Side-chain substitutions in a nanobody against an FeS cluster biogenesis protein

The target was an FeS cluster biogenesis domain-containing protein from Eubacteriales, possibly one domain of a longer chain.

Target sequence: MLKVDIAPEAARYIQSKGGEIIIFRGTLSGCCGGTLPSPDMELGHPRRPLDNYSVENRTGITLYIDNELSAYNGRAEVTLGKNLWWSSLSFKYYED

Its site comprised a helical stretch including Arg12, Tyr13, Ser16 and Lys17, strand residues Met41 to Leu43, and a strand-loop-strand segment from Leu80 to Leu89 containing Lys82, Trp85 and Trp86.

The binder was a 118-residue nanobody, numbered sequentially along its chain rather than by an antibody scheme.

Starting sequence: QVQLQESGGGLVQAGGSLRLSCAASGSTFSTDAMGWYRQAPGKEREFVAAIDWDGELYYADSVKGRFTISRDNAKNTVYLQMNSLKPEDTAVYYCAVVLGVINPRFYWGQGTQVTVSS

Predicted structure:
Amino acid sequence: MLKVDIAPEAARYIQSKGGEIIIFRGTLSGCCGGTLPSPDMELGHPRRPLDNYSVENRTGITLYIDNELSAYNGRAEVTLGKNLWWSSLSFKYYED
Amino acid sequence: QVQLQESGGGLVQAGGSLRLSCAASGSTFSTDAMGWYRQAPGKEREFVAAIDWDGELYYADSVKGRFTISRDNAKNTVYLQMNSLKPEDTAVYYCAVVLGVINPRFYWGQGTQVTVSS
């Protein structure tokens, strides 16, 4: 089962943006121009029916984890980075 | 679609003051990072001042103590109070907003001219 860890400062940032995040099956650019499936994240409320998701609640945050990720058993880390004067979320998935 | 509209530029004598405004409309959040850059002819666009999502303020060294950035979240507007203006502050001032939480992108206004005469 995918485990999602959210750093405290990232949690405050997510809360400021509405407090809803979606974990979905995204893609990464692979070598030689290909793409690889990987868990990814976005902010917002799902547009697909909610029975497609496992819902996890944290203080002020609702995680919608797409059931397509049931085969993923690693750990996802959500952190907040600073780029000079603006902030952005970083999402990293680690295989077990 | 985000739209940024700057105002408040003009001609001012050295030592004078101007207040720039930048109103953001469209699909912006009230906690988006917003700031000001400026560009003089023949030079690269340079950072001036910004306010991040949590209200933290940033200033270029060349403007510290003279310029003050502030934000009215109800109006989704950022302000730049420019005091003790110098001829080297002459530039087109651009408002910027950073949108997107993971893959952020800069959106720019059209710019407003500030001219400081000696």

All structures here were computed rather than measured, so every effect on binding should be read as a prediction. Each mutant was made from the running best, initially the starting design, and compared with it.

Mutant 1. D32G, M34L, D52L and I102E together were predicted to destabilize the complex greatly. In CDR1, Gly32 gave up the aspartate's salt bridge to the target's Lys17, and Leu34 lost a marginal contact with target Trp85. In CDR2, Leu52 still lay against target Trp86 but could not replace the polar bonds to Lys82 and Ser87. In CDR3, Glu102 left target Met41 for Gly81. The nanobody also bound in a different pose, so no single loss could be blamed.

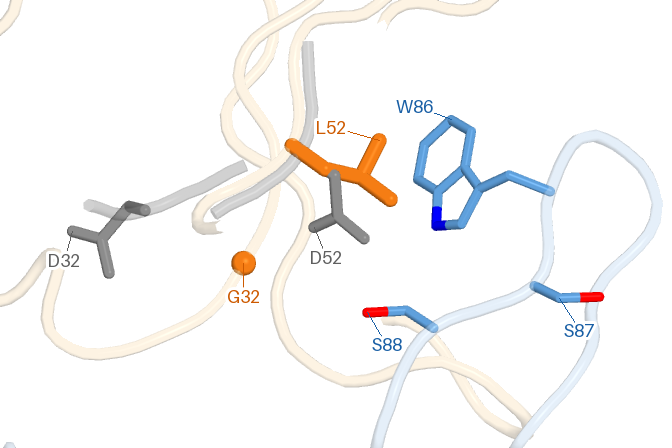
D52L and D32G near target Trp86, Ser87 and Ser88, with the old binder laid onto the new pose; old side chains are gray, new ones orange and target residues blue. These views use one predicted model apiece and draw its polar contacts as dashes; the description keeps to bonds found in a majority of the models.

Mutant 2. V101L with I102N, both in CDR3, came out about level in the prediction. Val101 had touched the target's Tyr13, Leu43 and Leu89, pairing backbones with the last. Leu101 lost Tyr13 and that pairing but reached Met41 and Glu42. Asn102 exchanged packing on target Met41 for hydrogen bonds to Asp40 and the Phe91 backbone. Gains and losses apparently balanced, and neither substitution was kept.

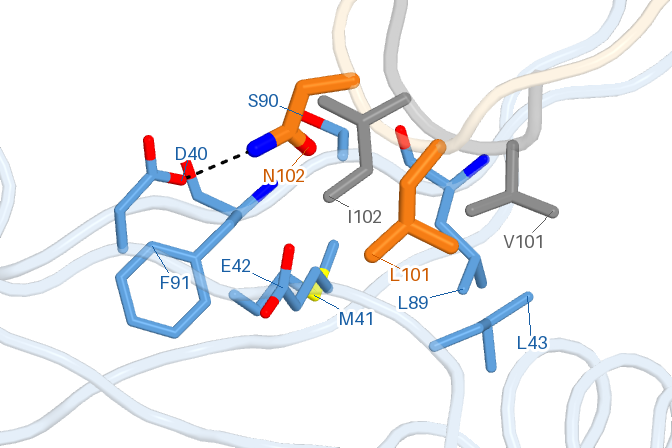
V101L and I102N beside target Asp40 to Leu43 and Leu89 to Phe91.

Mutant 3. The combination of D52I, E56S, Y58R and I102T fell far behind in the prediction. No reliable binding arrangement emerged. The binder's Asp52, Glu56 and Tyr58 had all bonded to the target's Lys82, so removing those partners and placing a positive arginine nearby was plausibly unfavorable.

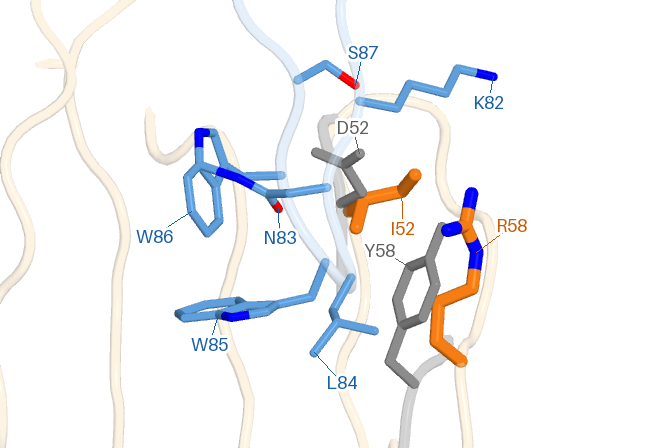
D52I and Y58R with target Lys82 to Ser87.

Mutant 4. S30D, T31I, V98A and I102L came out behind in the prediction. Position 30 made no lasting contact either way. Ile31 lost the threonine's hydrogen bonding to target Lys17, and the smaller Ala98 kept Trp85 but no longer reached Trp86. Leu102 moved from target Met41 to Glu42 and Leu89. New contacts with the target's helix apparently did not offset these losses and others at binder Asp52 and Tyr58.

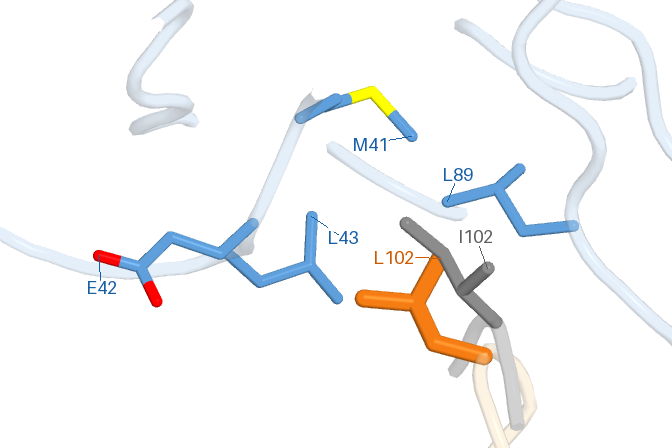
I102L with target Met41, Glu42, Leu43 and Leu89.

Mutant 5. Pairing I102N with F106Y was predicted to destabilize the complex severely. The model could not place the nanobody with confidence. The binder's Phe106, in CDR3, had rested on target Trp85 and Trp86. Since Asn102 was tolerated in mutant 2, the tyrosine's added hydroxyl was the likelier problem, although it was not tested alone.

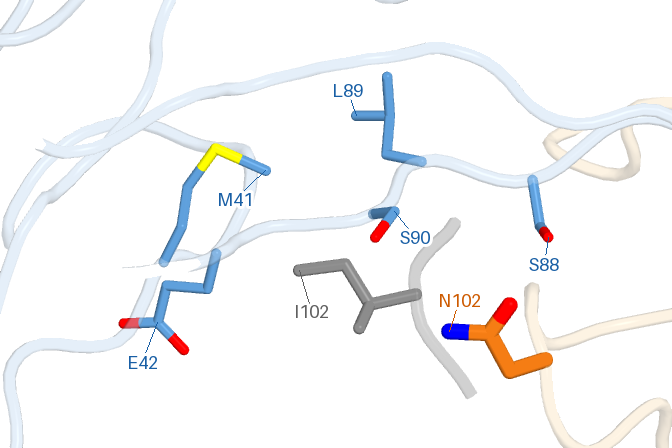
I102N, laid onto the earlier design's pose, near target Met41, Glu42 and Ser88 to Ser90.

Mutant 6. A33K and F106L left the design far behind in the prediction. Ala33 in CDR1 had fitted against the target's Trp85 and Trp86, whereas the long, charged lysine hydrogen-bonded to the Ser87 backbone instead. Leu106 only grazed Trp85, and binder Thr31 lost its hold on target Lys17. Stripping nonpolar cover from the tryptophans probably accounted for much of the decline.

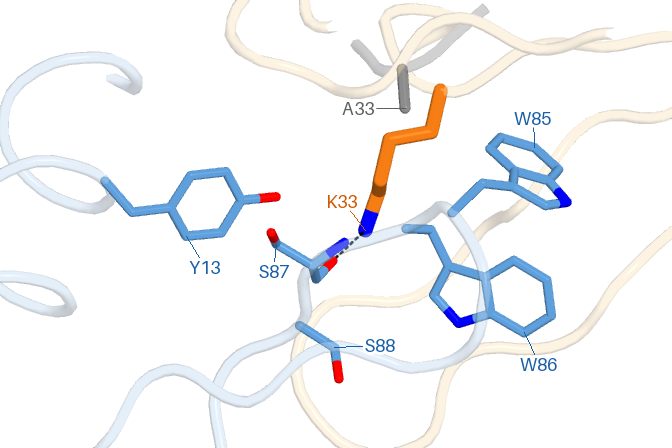
A33K with target Tyr13 and Trp85 to Ser88.

Mutant 7. For V101F with P104T, the prediction was a large destabilization. The resulting pose was too uncertain to interpret. Phenylalanine may have crowded the valine's space among target Tyr13, Leu43 and Leu89. Replacing binder Pro104, which had lain on target Trp86 and Ser88, may also have loosened CDR3.

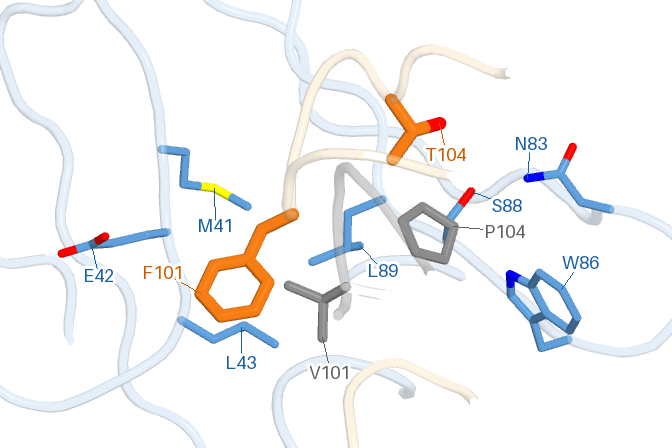
V101F and P104T near target Met41 to Leu43, Asn83, Trp86, Ser88 and Leu89.

Mutant 8. I102L alone came out ahead in the prediction and became the running best. Isoleucine had touched only the target's Met41, while leucine also reached Leu89. Moving the branch point outward apparently suited this nonpolar patch. The result suggested that mutant 4 had suffered from its other substitutions.

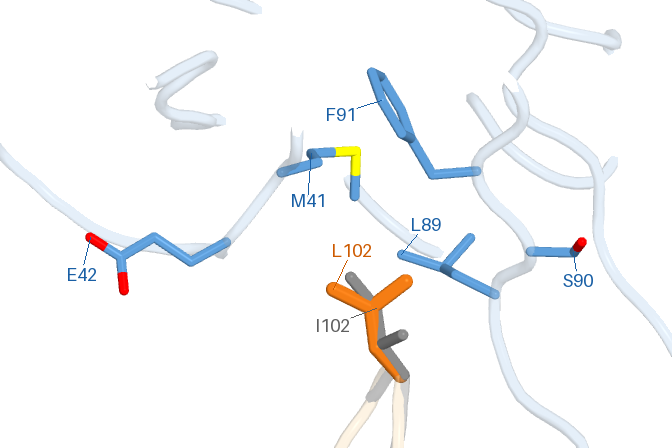
I102L with target Met41, Glu42 and Leu89 to Phe91.

Mutant 9. A33S with Y58P was predicted to be strongly destabilizing. Ser33 retained the alanine's contacts with both target tryptophans. Pro58 still touched target Trp85 but lacked the tyrosine's hydrogen bond to Lys82. That modest change hardly explained so large a drop, although proline could have strained the binder's strand and serine put a hydroxyl against aromatic rings.

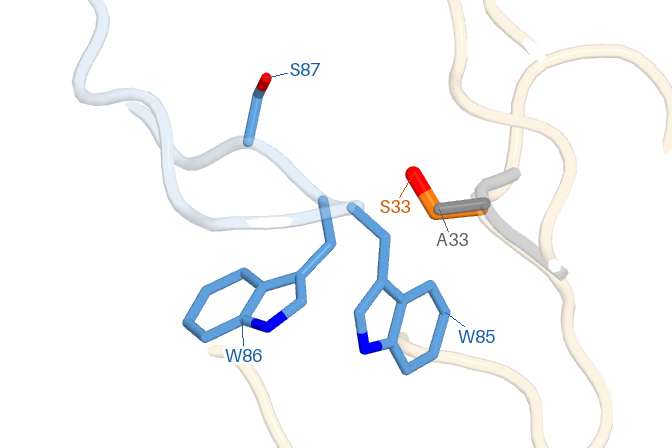
A33S beside target Trp85, Trp86 and Ser87.

Mutant 10. D52E made no appreciable difference in the prediction and was not kept. The longer acid retained contact with the target's Trp86 and Ser87 and added a hydrogen bond to the Ser87 backbone. It lost the Lys82 salt bridge and its contact with Trp85, apparently an even trade.

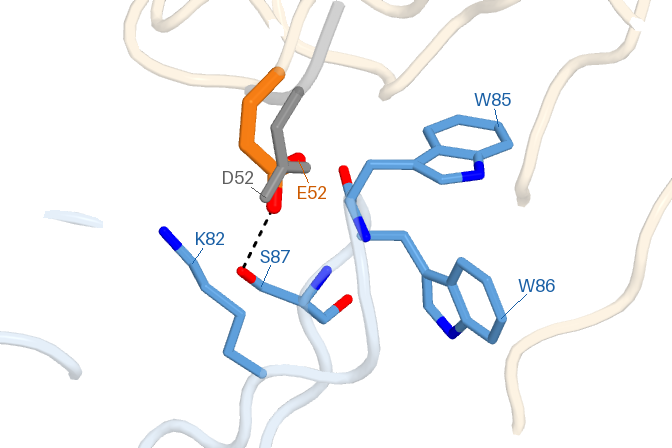
D52E with target Lys82 and Trp85 to Ser87.

Mutant 11. With D32K and V98A, the design trailed by a wide margin in the prediction. No dependable pose was found. Lys32 put a positive charge where aspartate had paired with the target's Lys17, and Ala98 shortened a side chain that had covered both target tryptophans. Either could have contributed.

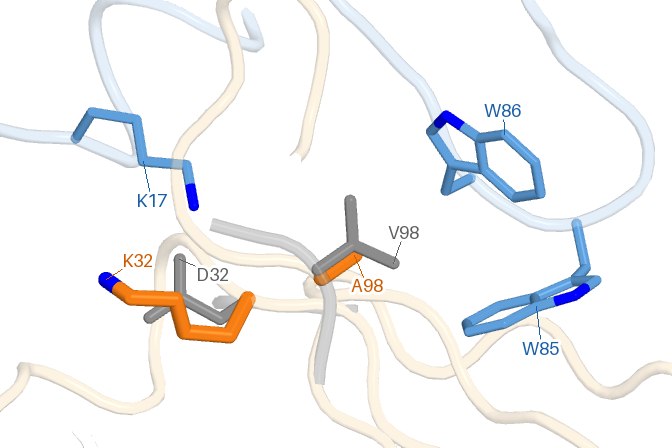
V98A and D32K, laid onto the earlier design's pose, with target Lys17, Trp85 and Trp86.

Mutant 12. D32Q plus D52W was predicted to destabilize the complex heavily. The nanobody's placement was again uncertain. The substitutions removed the acids paired with target Lys17 and Lys82, and a bulky indole may have fitted poorly where aspartate had hydrogen-bonded to target Ser87.

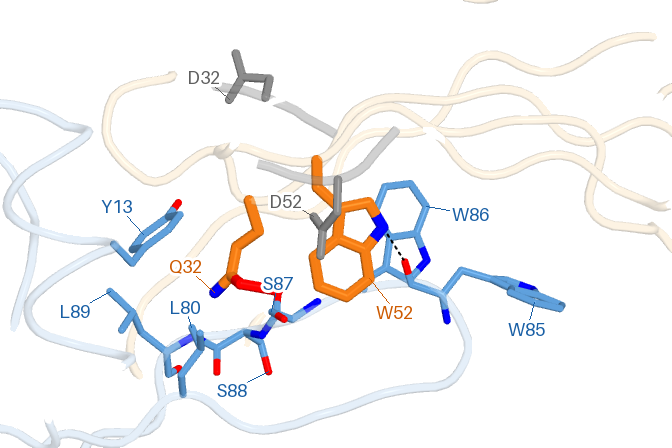
D52W and D32Q near target Tyr13, Leu80 and Trp85 to Leu89.

Mutant 13. On its own, D52G came out behind in the prediction. Glycine lost the aspartate's interactions with the target's Lys82, Trp86 and Ser87 and only brushed Trp85. The binder's Phe47 and Tyr58 picked up target Leu84, apparently without compensating. Alongside mutant 10, this suggested that position 52 benefited from a side chain able to bond with Ser87.

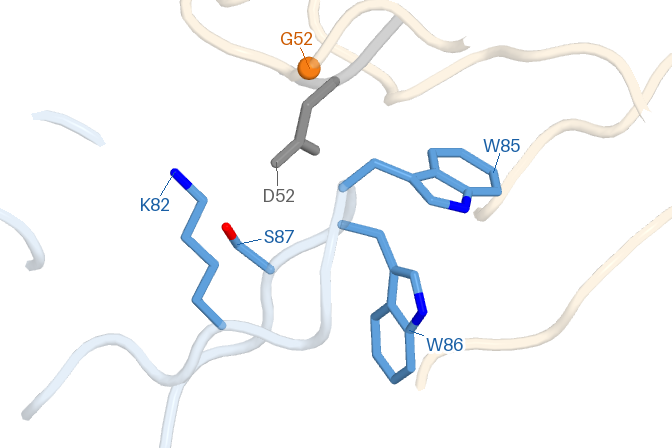
D52G with target Lys82 and Trp85 to Ser87.

Mutant 14. D32E, A33P, D52E and L102F together were predicted to stabilize the complex, and all were carried into the new running best. Glu32 preserved the salt bridge to target Lys17, and Pro33 stayed against both tryptophans. Glu52 made the same trade as in mutant 10. Phe102 added target Glu42 to Met41 and Leu89, although binder Val101 lost its packing on Leu89. A stiffer CDR1 or the broader ring at 102 might have helped, but neither was isolated.

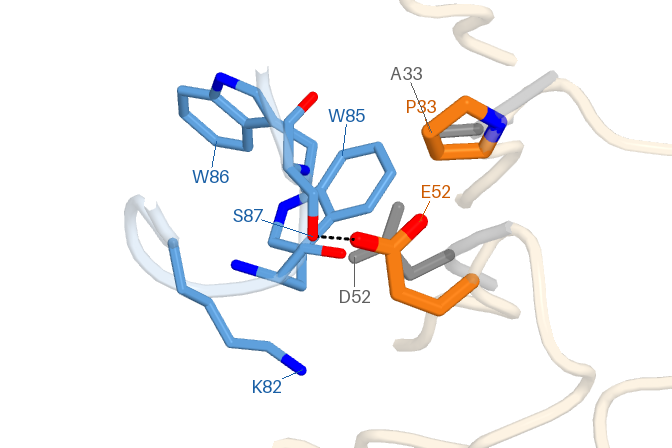
D52E and A33P with target Lys82 and Trp85 to Ser87.

Mutant 15. F29L with V98L moved ahead in the prediction and became the running best. Position 29 in CDR1 had no persistent target contact before or after. Leu98 touched the target's Trp85 and Trp86 as valine had, perhaps filling the space better, though an indirect effect of Leu29 remained possible. Binder Val101 regained its packing on target Leu89. The gain came despite Glu32 and Glu56 losing their salt bridges to the target's lysines.

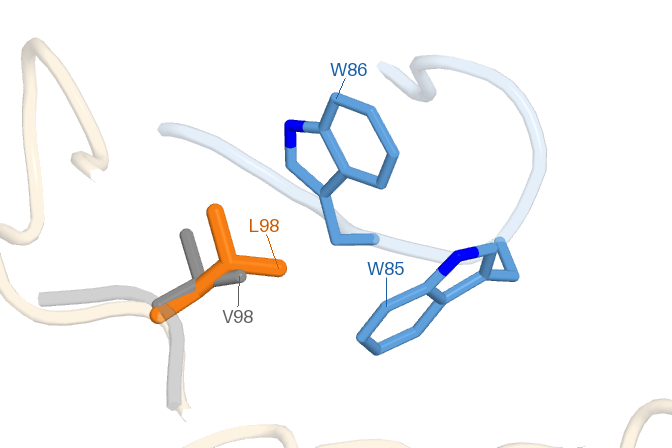
V98L against target Trp85 and Trp86.

Mutant 16. The single substitution P33T was predicted to destabilize the complex. Proline had contacted both target tryptophans, but threonine reached only Trp85. Binder Tyr37 also lost its hydrogen bond to Trp85, and Phe106 slipped off Trp86. The salt bridge from Glu32 to target Lys17 returned, suggesting that it mattered less than a close fit around the tryptophans.

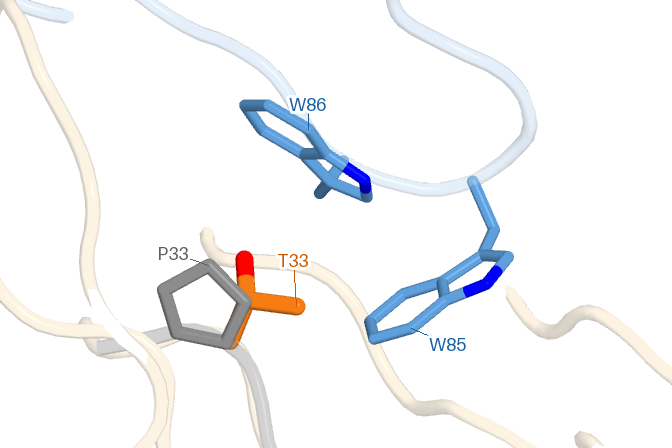
P33T against target Trp85 and Trp86.

Mutant 17. F102N and F106I put the design far behind in the prediction. Asn102 left the target's Met41 and Leu89, lying against Glu42 and Leu43 and hydrogen-bonding to the Leu43 backbone. Ile106 held neither tryptophan, and binder Leu98 lost Trp85. Nonpolar packing thus thinned on two patches at once, a likely cause of the drop.

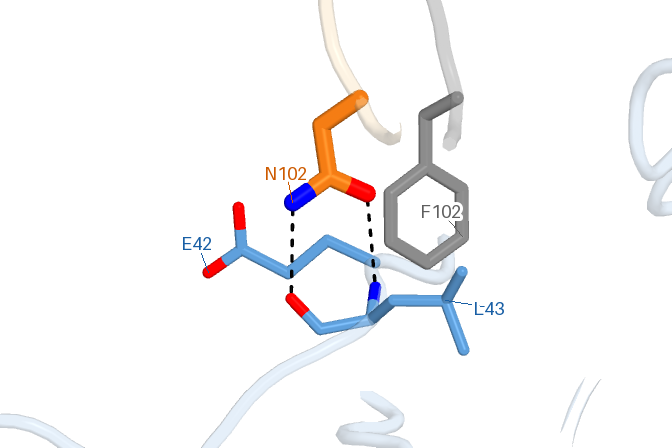
F102N with target Glu42 and Leu43, the old binder laid onto the new pose.

Mutant 18. A large predicted destabilization followed V101L with F106W. Leu101 kept its backbone bond to target Leu89 but shifted its packing from that residue to Lys17. Trp106 still touched both target tryptophans, yet binder Leu98 lost Trp85, Phe102 lost Glu42 and Glu52 no longer paired with Lys82. The larger side chains may have displaced their neighbors.

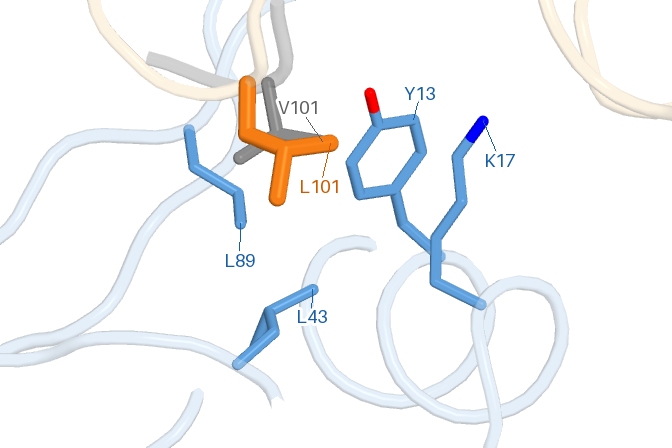
V101L among target Tyr13, Lys17, Leu43 and Leu89.

Mutant 19. A50F, L98K, V101M and F106W came out far behind in the prediction. The model settled on no trustworthy arrangement. Binder Ala50, in CDR2, and Phe106 had both lain against target Trp85, so enlarging them may have caused crowding. Lys98 brought a charge to the same aromatic patch, while Met101 replaced a compact side chain with a long, flexible one.

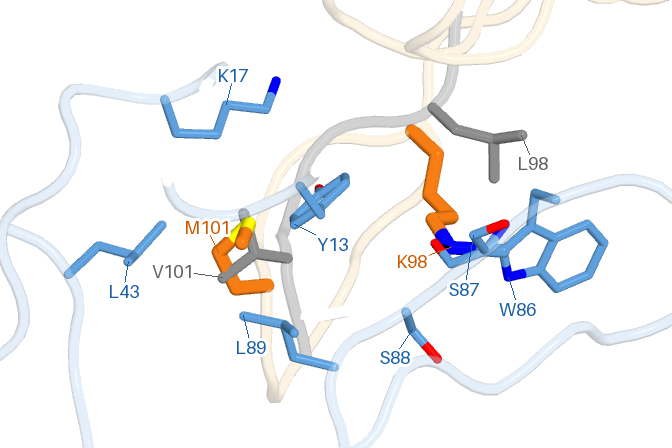
V101M and L98K near target Tyr13, Lys17, Leu43 and Trp86 to Leu89.

The best design overall was mutant 15, which carried F29L, D32E, A33P, D52E, V98L and I102F relative to the start. It came out far ahead of the starting design in the prediction, with a confidently modeled interface.

Final sequence: QVQLQESGGGLVQAGGSLRLSCAASGSTLSTEPMGWYRQAPGKEREFVAAIEWDGELYYADSVKGRFTISRDNAKNTVYLQMNSLKPEDTAVYYCAVLLGVFNPRFYWGQGTQVTVSS

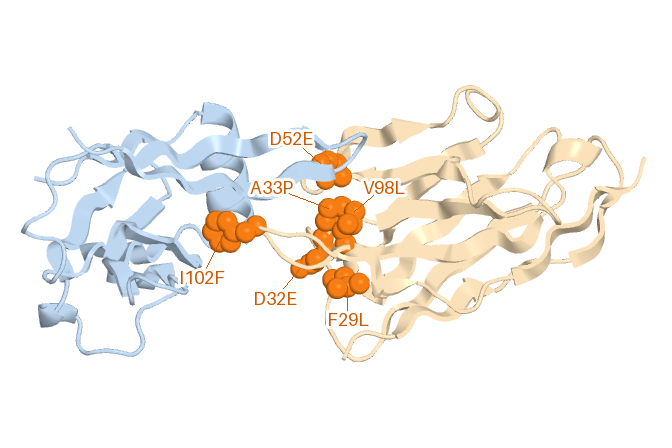
The final complex, with the target pale blue, the binder pale orange and side chains that differ from the start shown as orange spheres.

The predictions favored, above all, close nonpolar packing around the target's Trp85 and Trp86. The binder's Pro33, Leu98 and Phe106 covered both, supported by Tyr37, Phe47, Ala50, Tyr58 and Pro104. Proline outperformed threonine at 33, and every mutant that replaced Phe106 fell far behind, though always with other substitutions present.

On the patch formed by target Met41, Leu43 and Leu89, the predictions favored a compact valine at binder position 101, backbone-paired with Leu89, and leucine or phenylalanine at 102. Binder Trp53 and Thr31 met the target's helix through packing and hydrogen bonding, respectively. Position 52 suited either acid, bonded to target Ser87, with binder Tyr58 hydrogen-bonded to target Lys82. The salt bridges from binder positions 32 and 56 appeared dispensable, although every design that came out ahead kept acids there.

The predictions argued against removing the acid at 52, placing positive charges near the target's lysines or tryptophans, and either thinning or overfilling the packing around Trp85 and Trp86.